The target is an N-acetylmuramoyl-L-alanine amidase family protein from Thermohalobacteraceae.

Target sequence: MKTLIIDAGHGGSDTGASAFGYLEKDLNLVIAKRVRELLREFEPDMTRTTDITLKARARANKIKDKYKYCLSIHLNAYNSSVSGIETIHSIYSEKGKQLAEIIAKNLNEKLGLPIRRVFSRKGKRGDYYYMHRLTGSTTTVIVEGLFLDKDIEYLNVERIAQGIASGFKEFMSCKEF

Starting binder: VPFPLPNLTAEEQDALVDLVGRLRRTDPDDEDAVFSDEEKEALRAYFAENGGLSEHMAKLIYS

Backbone model:
């Protein structure tokens, strides 16, 4: 079982959020590639390295039971009135909660952007989000680095990637094998 | 803080932010990520007022 896969959220026909001429899918990919470079010591894979569509089941099947950890990289959006960092973990995973908390802390340090929430969400069949529910034994954290439509002054690919990567390194250094 | 909308309490705003987030992190290929009729109505109203509804999201909230 490999250590890490990085998931650039959305892609292809699924643009994700859009604001100020940016598409979330494109920013997610650039951030994810930089995180892969910063975390090269863990030899991470990526669910996509180009602008392709990955539906829920195809995306989850690239991850499920093949990696110890998955970082799914997203940028949030609402109606330009909400700000901050969010990270989302499984309702069942203490390691996932710890990883989500550490990444949020490191993003806060690198960006100077407040943490809005570190949370989980229950659905009808366990975890609400398919990235948690469909990835099996893999500890998956969804990272919402900022609100693209509110936090544009904080949009810095290098600093976002550094926050995510330093968070993962800190987590790996603190945990017992 | 420009956060509160004129017609929503802070609690209602947080719930709607959460609901929009659920839609953004869901995929039509995930049959377990359902929205109630009430939730779909709220999302339709939100996007009618604010714009930004993608074809991906529309598949989830329009029959």
């Amino acid at each position: 079982m490999k250590t890490l896969i990085i998931d650039a959220g959305h892609g292809g026909s699924d643009t994700g959020a859009s604001a100020f001429g940016y598409l979330e899918k494109d920013l997610n990919l650039v951030i994810a590639k930089r995180v892969r470079e910063l975390l090269r010591e863990f030899e991470p894979d990526m669910t996509r390295t180009t602008d392709i569509t990955l539906k829920a089941r195809a995306r989850a099947n690239k991850i499920k039971d093949k990696y110890k950890y998955c970082l799914s990289i997203h940028l949030n959006a609402y109606n330009s009135s909400v700000s901050g960092i969010e990270t989302i973990h499984s309702i069942y995973s203490e390691k996932g909660k710890q990883l989500a908390e550490i990444i949020a802390k490191n993003l806060n340090e690198k960006l100077g952007l407040p943490i809005r929430r570190v949370f989980s969400r229950k659905g009808k069949r366990g975890d609400y989000y398919y990235m948690h529910r469909l990835t099996g034994s893999t500890t998956t954290v969804i990272v919402e680095g900022l609100f693209l439509d509110k936090d544009i002054e904080y949009l810095n690919v290098e600093r976002i990637a550094q926050g995510i990567a330093s968070g993962f390194k800190e987590f790996m250094s603190c945990k017992e094998f | 803080v420009p956060f509160p909308l004129p017609n929503l309490t802070a609690e209602e705003q947080d719930a709607l932010v959460d609901l929009v987030g659920r839609l953004r992190r869901t995929d039509p290929d995930d049959e377990d990520a359902v929205f109630s009729d009430e939730e779909k109505e709220a999302l339709r109203a939100y996007f009618a007022e604010n714009g930004g509804l993608s074809e991906h999201m529309a598949k989830l909230i329009y029959s």

Everything said here about structures and binding comes from computational prediction, not measurement.

Round 1 changes the binder's tyrosine 46 to phenylalanine, and the variant is predicted to bind better. In the second helix, Tyr46 packs against the target's Tyr78 and Asn79 and hydrogen-bonds to their backbone. Phenylalanine gives up those bonds but keeps the packing, and binder Asn50 now also rests against Asn79. The ring seems to matter more than its hydroxyl. This variant becomes the reference, the design that later edits build on and are compared with.

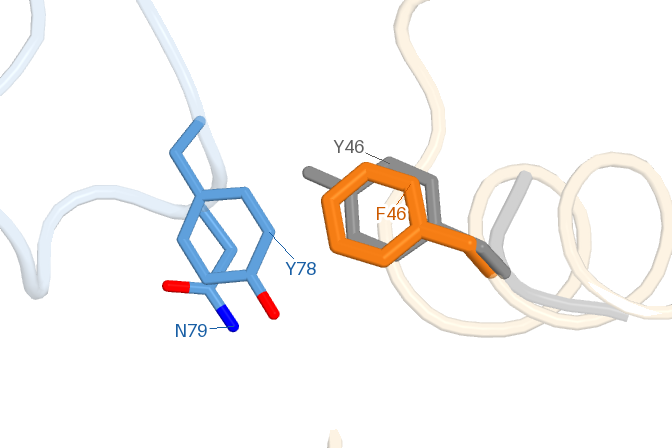
Tyrosine 46 to phenylalanine, with the old side chain in gray, the new in orange, and target Tyr78 and Asn79 in blue. Only one of the repeated predictions is pictured each time, with dashes for its possible hydrogen bonds; some don't hold up in repeat predictions, and the text doesn't count them.

In round 2, introducing alanine 10 to proline leaves predicted affinity about the same. Neither residue makes steady contact with the target from this spot in the first helix. The edit is not kept.

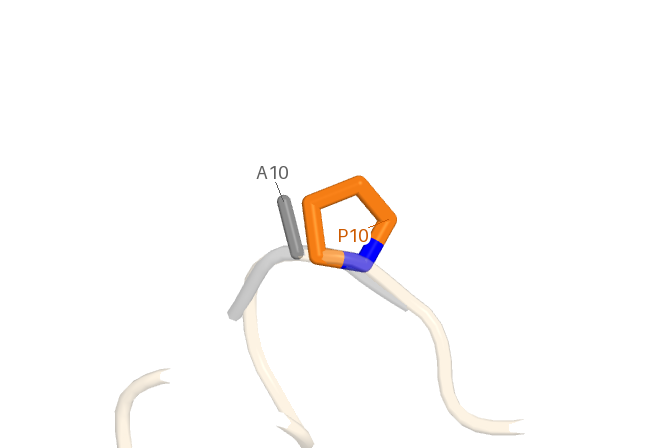
Alanine 10 to proline, with no target residue close enough to draw.

Round 3 pairs alanine 33 to glycine with phenylalanine 46 to tryptophan, which appears strongly detrimental to predicted binding. Loop residue 33 loses its contact with target Tyr128. Tryptophan still packs on target Tyr78 and Asn79 and adds a hydrogen bond to Tyr78, while binder Asn50 gains one to Asn79. A looser loop or an oversized ring could outweigh those bonds, but the edits cannot be separated. Both are dropped.

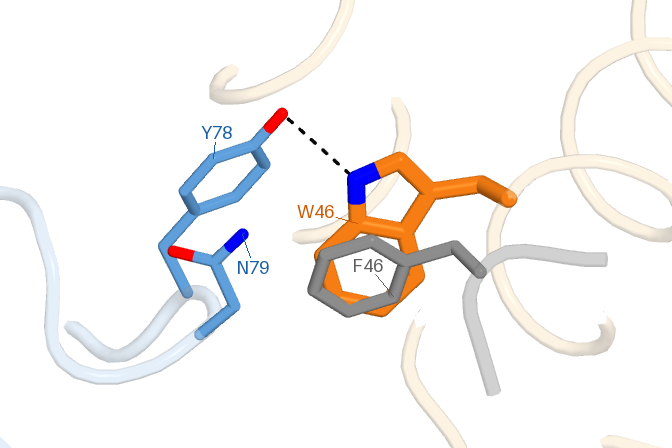
Phenylalanine 46 to tryptophan, beside target Tyr78 and Asn79.

With histidine 56 to asparagine in round 4, the binder is expected to bind about as well as the reference. His56, in the third helix, lies against target Asp14, which asparagine only grazes. Binder Asp27 also loses its hydrogen bond to the backbone of target Ala56. Neither loss seems costly here, and the reference stands.

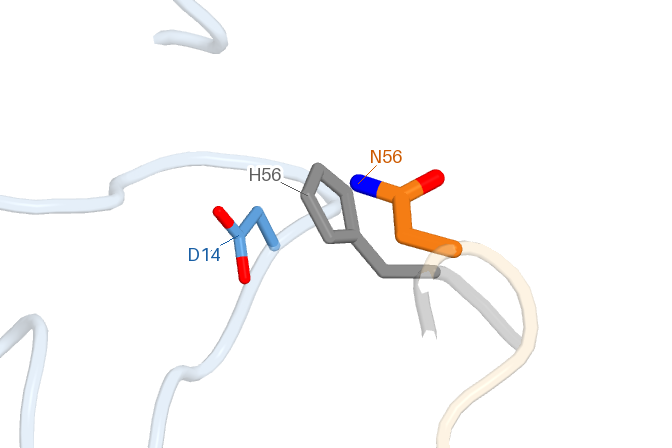
Histidine 56 to asparagine, near target Asp14.

Round 5 introduces aspartate 27 to glutamate, which sharply lowers predicted affinity. In the loop after the first helix, Asp27 nestles against target Lys55, Ala56 and Tyr130 and bonds to the Ala56 backbone. Glutamate loses that bond and the Lys55 contact, and its extra methylene brings its negative charge near target Asp14, a likely source of repulsion. Binder Arg24 also loses its bond to the backbone of target Ala77. The edit is dropped.

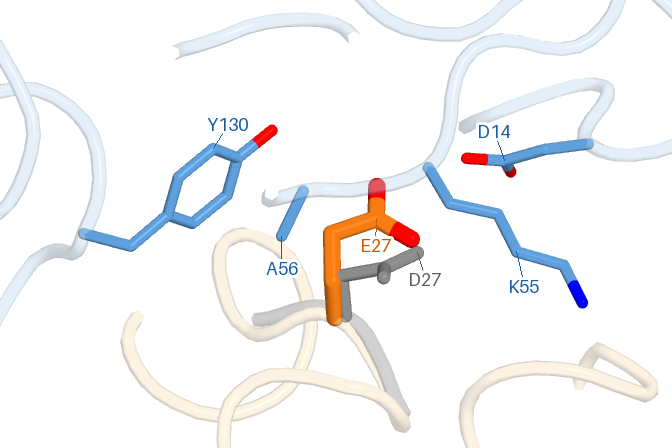
Aspartate 27 to glutamate, among target Asp14, Lys55, Ala56 and Tyr130.

In round 6, arginine 24 to proline with aspartate 30 to serine looks very harmful to modelled binding. Proline gives up the packing and backbone bond at target Ala77, merely brushes target His10, and may distort the first helix. Serine loses the salt bridge to target Arg133 and the contact with Tyr130. Binder Arg25 also shifts from packing on target Ile88 and Glu144 toward target Glu24 and His74. Either edit could be responsible, and neither is kept.

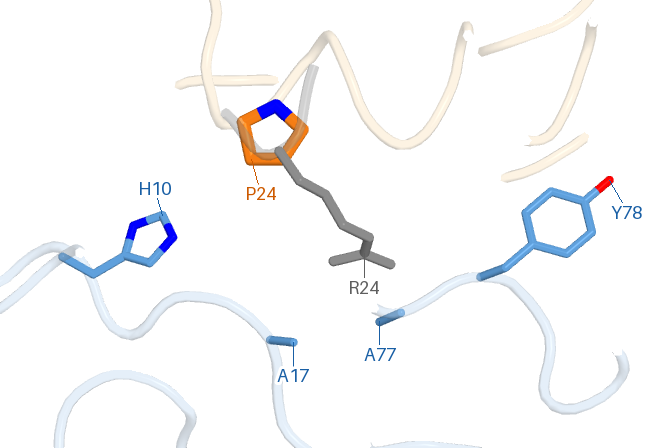
Arginine 24 to proline, with target His10, Ala17, Ala77 and Tyr78.

Round 7 tries alanine 33 to tyrosine, and the prediction is for much the same binding. Alanine sits against target Tyr128, whereas the much larger tyrosine hardly meets it. Extra bulk does not automatically make extra interface, and the reference is unchanged.

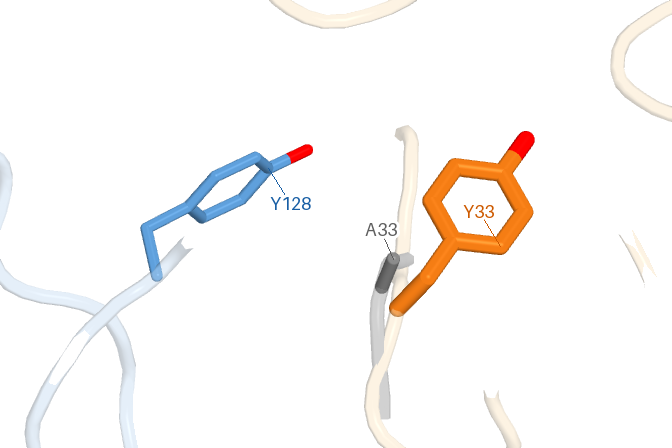
Alanine 33 to tyrosine, near target Tyr128.

Introducing aspartate 27 to tryptophan in round 8 decreases predicted affinity. The indole lies against target Asp14, Thr53 and Lys55, leaving Ala56 and Tyr130 behind, and binder Arg25 comes off target Ile88. The ring is probably too large to sit where aspartate does. It is not carried forward.

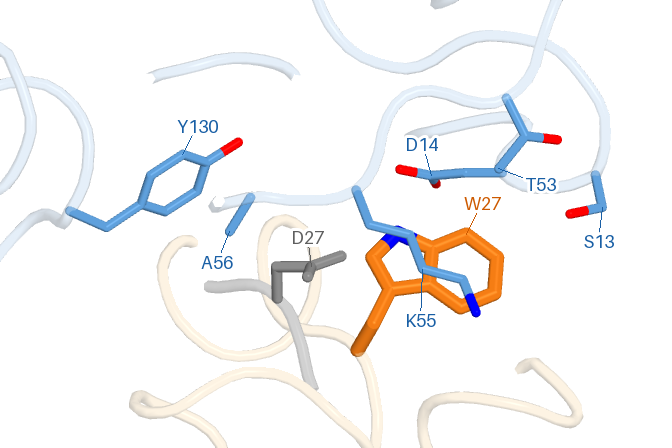
Aspartate 27 to tryptophan, with target Asp14, Thr53, Lys55, Ala56 and Tyr130.

Round 9 combines arginine 24 to methionine with valine 34 to glutamine, which appears inconsequential for predicted binding. Methionine cannot make arginine's bond to target Ala77, but it packs on both Ala77 and target Ala17. Loop residue 34 only skims target Tyr128 either way. Binder Asp29 takes over from Asp27 in bonding to the target's Ala56 backbone. Position 24 seems able to manage with a long, uncharged side chain, though the reference stays.

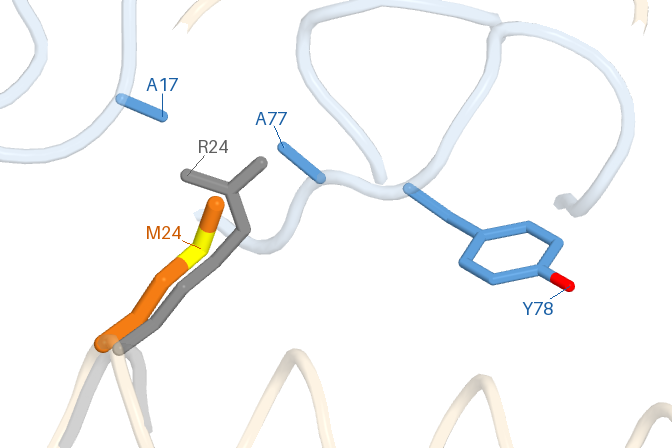
Arginine 24 to methionine, with target Ala17, Ala77 and Tyr78.

Round 10 brings glutamine 13 to histidine together with histidine 56 to asparagine, and the variant is expected to bind about the same. In the first helix, His13 packs on target Tyr78, which glutamine only just reaches in the reference. Asn56 again draws back from target Asp14. Since that edit is neutral alone, His13 probably adds little. Neither is kept.

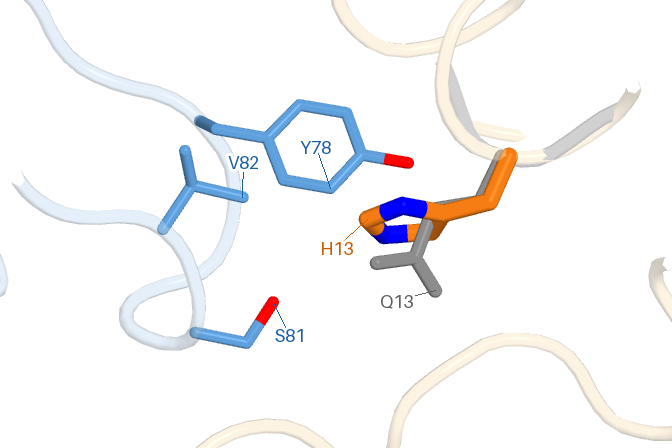
Glutamine 13 to histidine, with target Tyr78, Ser81 and Val82.

In round 11, introducing arginine 22 to isoleucine greatly reduces computed affinity. Arg22, in the first helix, packs on target Arg121, Tyr128 and Tyr129, despite sharing Arg121's positive charge. Isoleucine touches the same residues without the like charge, so these contacts do not explain the loss. Elsewhere, binder Asp30 leaves target Tyr130 and binder Asp29 rearranges its bonding to target Arg57. Arginine's flat, charged tip may suit the tyrosine rings better than a branched hydrocarbon does. Arg22 stays.

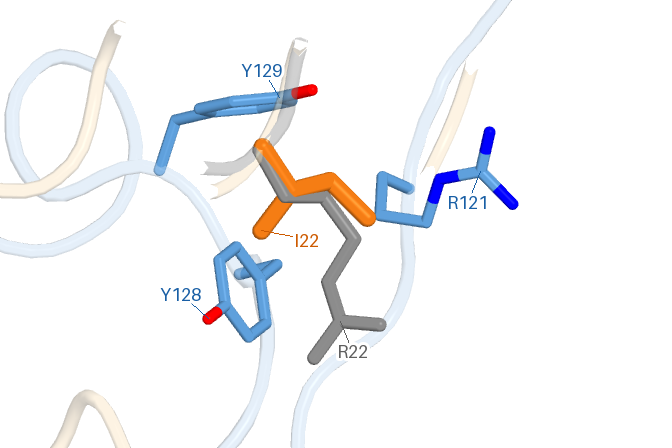
Arginine 22 to isoleucine, against target Arg121, Tyr128 and Tyr129.

Round 12 joins aspartate 27 to glutamate with valine 34 to isoleucine, and the pair appears severely detrimental to predicted binding. Glu27 again approaches target Asp14 and lacks the bond to target Ala56, while Ile34 makes no lasting contact. Binder Arg25 loses its packing on target Ile88 and Glu144, and binder Asp18 nears the like-charged target Glu86. Glutamate alone causes a large drop in round 5, making it the likely culprit. Both edits are dropped.

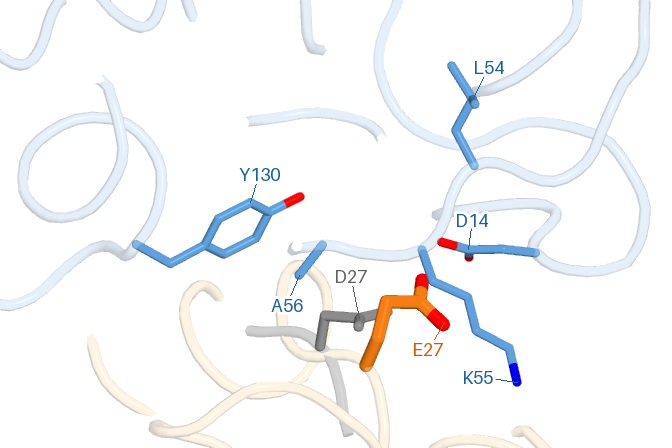
Aspartate 27 to glutamate, with target Asp14, Leu54, Lys55, Ala56 and Tyr130.

With aspartate 27 to glycine in round 13, the binder is predicted to bind worse. Glycine scarcely reaches target Ala56 and Tyr130. Binder Pro28 picks up target Lys55 and binder Asp29 bonds to Ala56, but binder Asn50 and His56 lose their contacts. A side chain at 27 may help hold the loop in place. The reference stands.

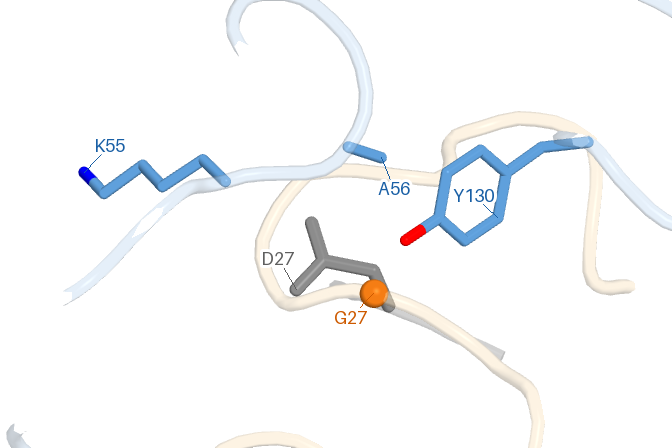
Aspartate 27 to glycine, near target Lys55, Ala56 and Tyr130.

Round 14 introduces arginine 22 to alanine, which decreases predicted affinity, though less than isoleucine does. Alanine still touches target Arg121, Tyr128 and Tyr129, and binder Phe35 settles against Tyr128. Both replacements remove the like charge and both lose ground, suggesting that arginine's reach and polar tip are worth the repulsion. The edit is not kept.

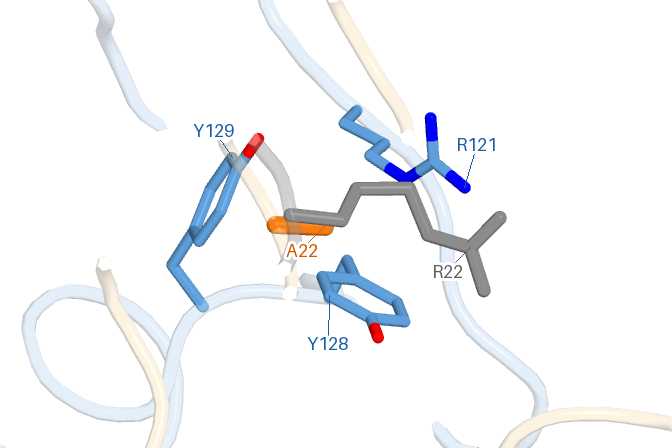
Arginine 22 to alanine, against target Arg121, Tyr128 and Tyr129.

In round 15, aspartate 27 to serine with alanine 33 to valine appears beneficial to predicted binding. Serine gives up target Lys55 and Tyr130 but keeps the packing and backbone bond at Ala56, with no charge to repel target Asp14. Valine keeps the contact with target Tyr128. Binder Asp29 adds a bond to Ala56 and binder Asp32 packs on target Arg133, while binder Asp30 leaves Tyr130. A short polar residue at 27 and a compact hydrophobic one at 33 plausibly seat the loop well, but neither edit is tested alone. This variant becomes the reference.

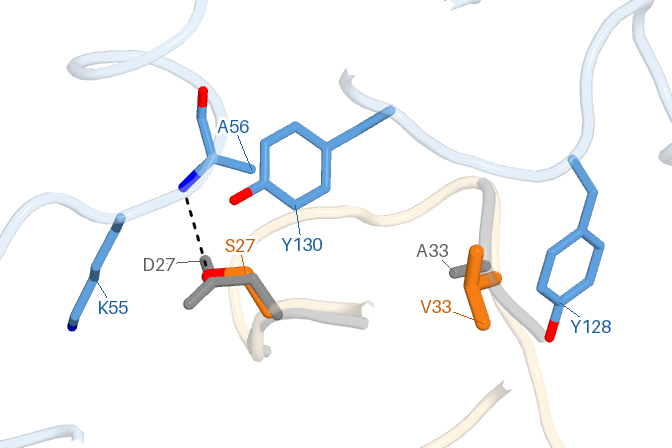
Aspartate 27 to serine and alanine 33 to valine, with target Lys55, Ala56, Tyr128 and Tyr130.

Round 16 tests valine 20 to leucine with phenylalanine 35 to glycine, and the variant is predicted to bind far worse. In the reference, Val20 packs on target Tyr78 from the first helix, and loop residue Phe35 lightly touches target Tyr128. The variant cannot be placed on the target with confidence, so its contacts are unknown. Leucine might crowd Tyr78, or glycine might destabilize the binder. Both are dropped.

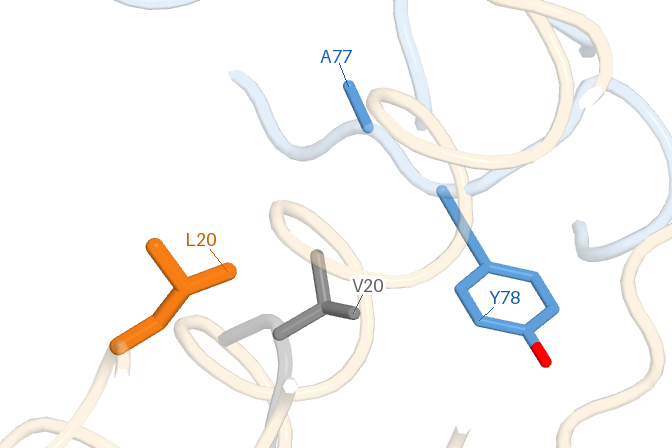
Valine 20 to leucine, laid onto the earlier design's pose beside target Ala77 and Tyr78.

The best design overall comes from round 15 and carries tyrosine 46 to phenylalanine, aspartate 27 to serine and alanine 33 to valine. It is predicted to bind better than the starting binder, with a confidently modelled interface.

Final binder: VPFPLPNLTAEEQDALVDLVGRLRRTSPDDEDVVFSDEEKEALRAFFAENGGLSEHMAKLIYS

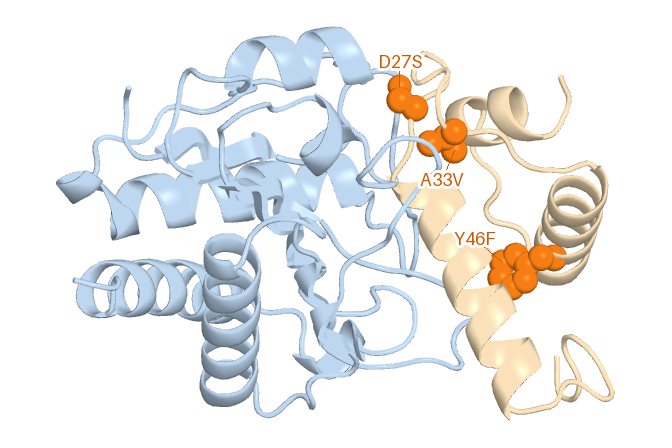
The final complex, with the target in pale blue, the binder in pale orange, and side chains that differ from the start as orange spheres.

The predictions favor a binder that surrounds target Tyr78 with Gln13, Leu16, Val17, Val20 and Phe46, with a plain aromatic ring at 46. They favor arginine at 22 against target Tyr128, and a long side chain at 24 against target Ala77. In the loop, they favor a short hydrogen-bonding residue at 27 beside target Ala56, and a small hydrophobic one at 33 against Tyr128.

The best model also relies on polar contacts never tested individually. Binder Arg25 bonds to target Tyr129 and Glu144, and binder Asp29 to the backbone of target Ala56 and Arg57. Binder Asp14, Asp18, Asp30 and Asp32 form salt bridges with the target's Arg116, Arg117, Arg121, Arg125 and Arg133. Binder positions 10, 13 and 56 tolerate the replacements tried.

The predictions argue against glutamate, tryptophan or glycine at 27, and against isoleucine or alanine at 22. They also disfavor Gly33 with Trp46, Pro24 with Ser30, and Leu20 with Gly35, although the blame within each pair remains unresolved.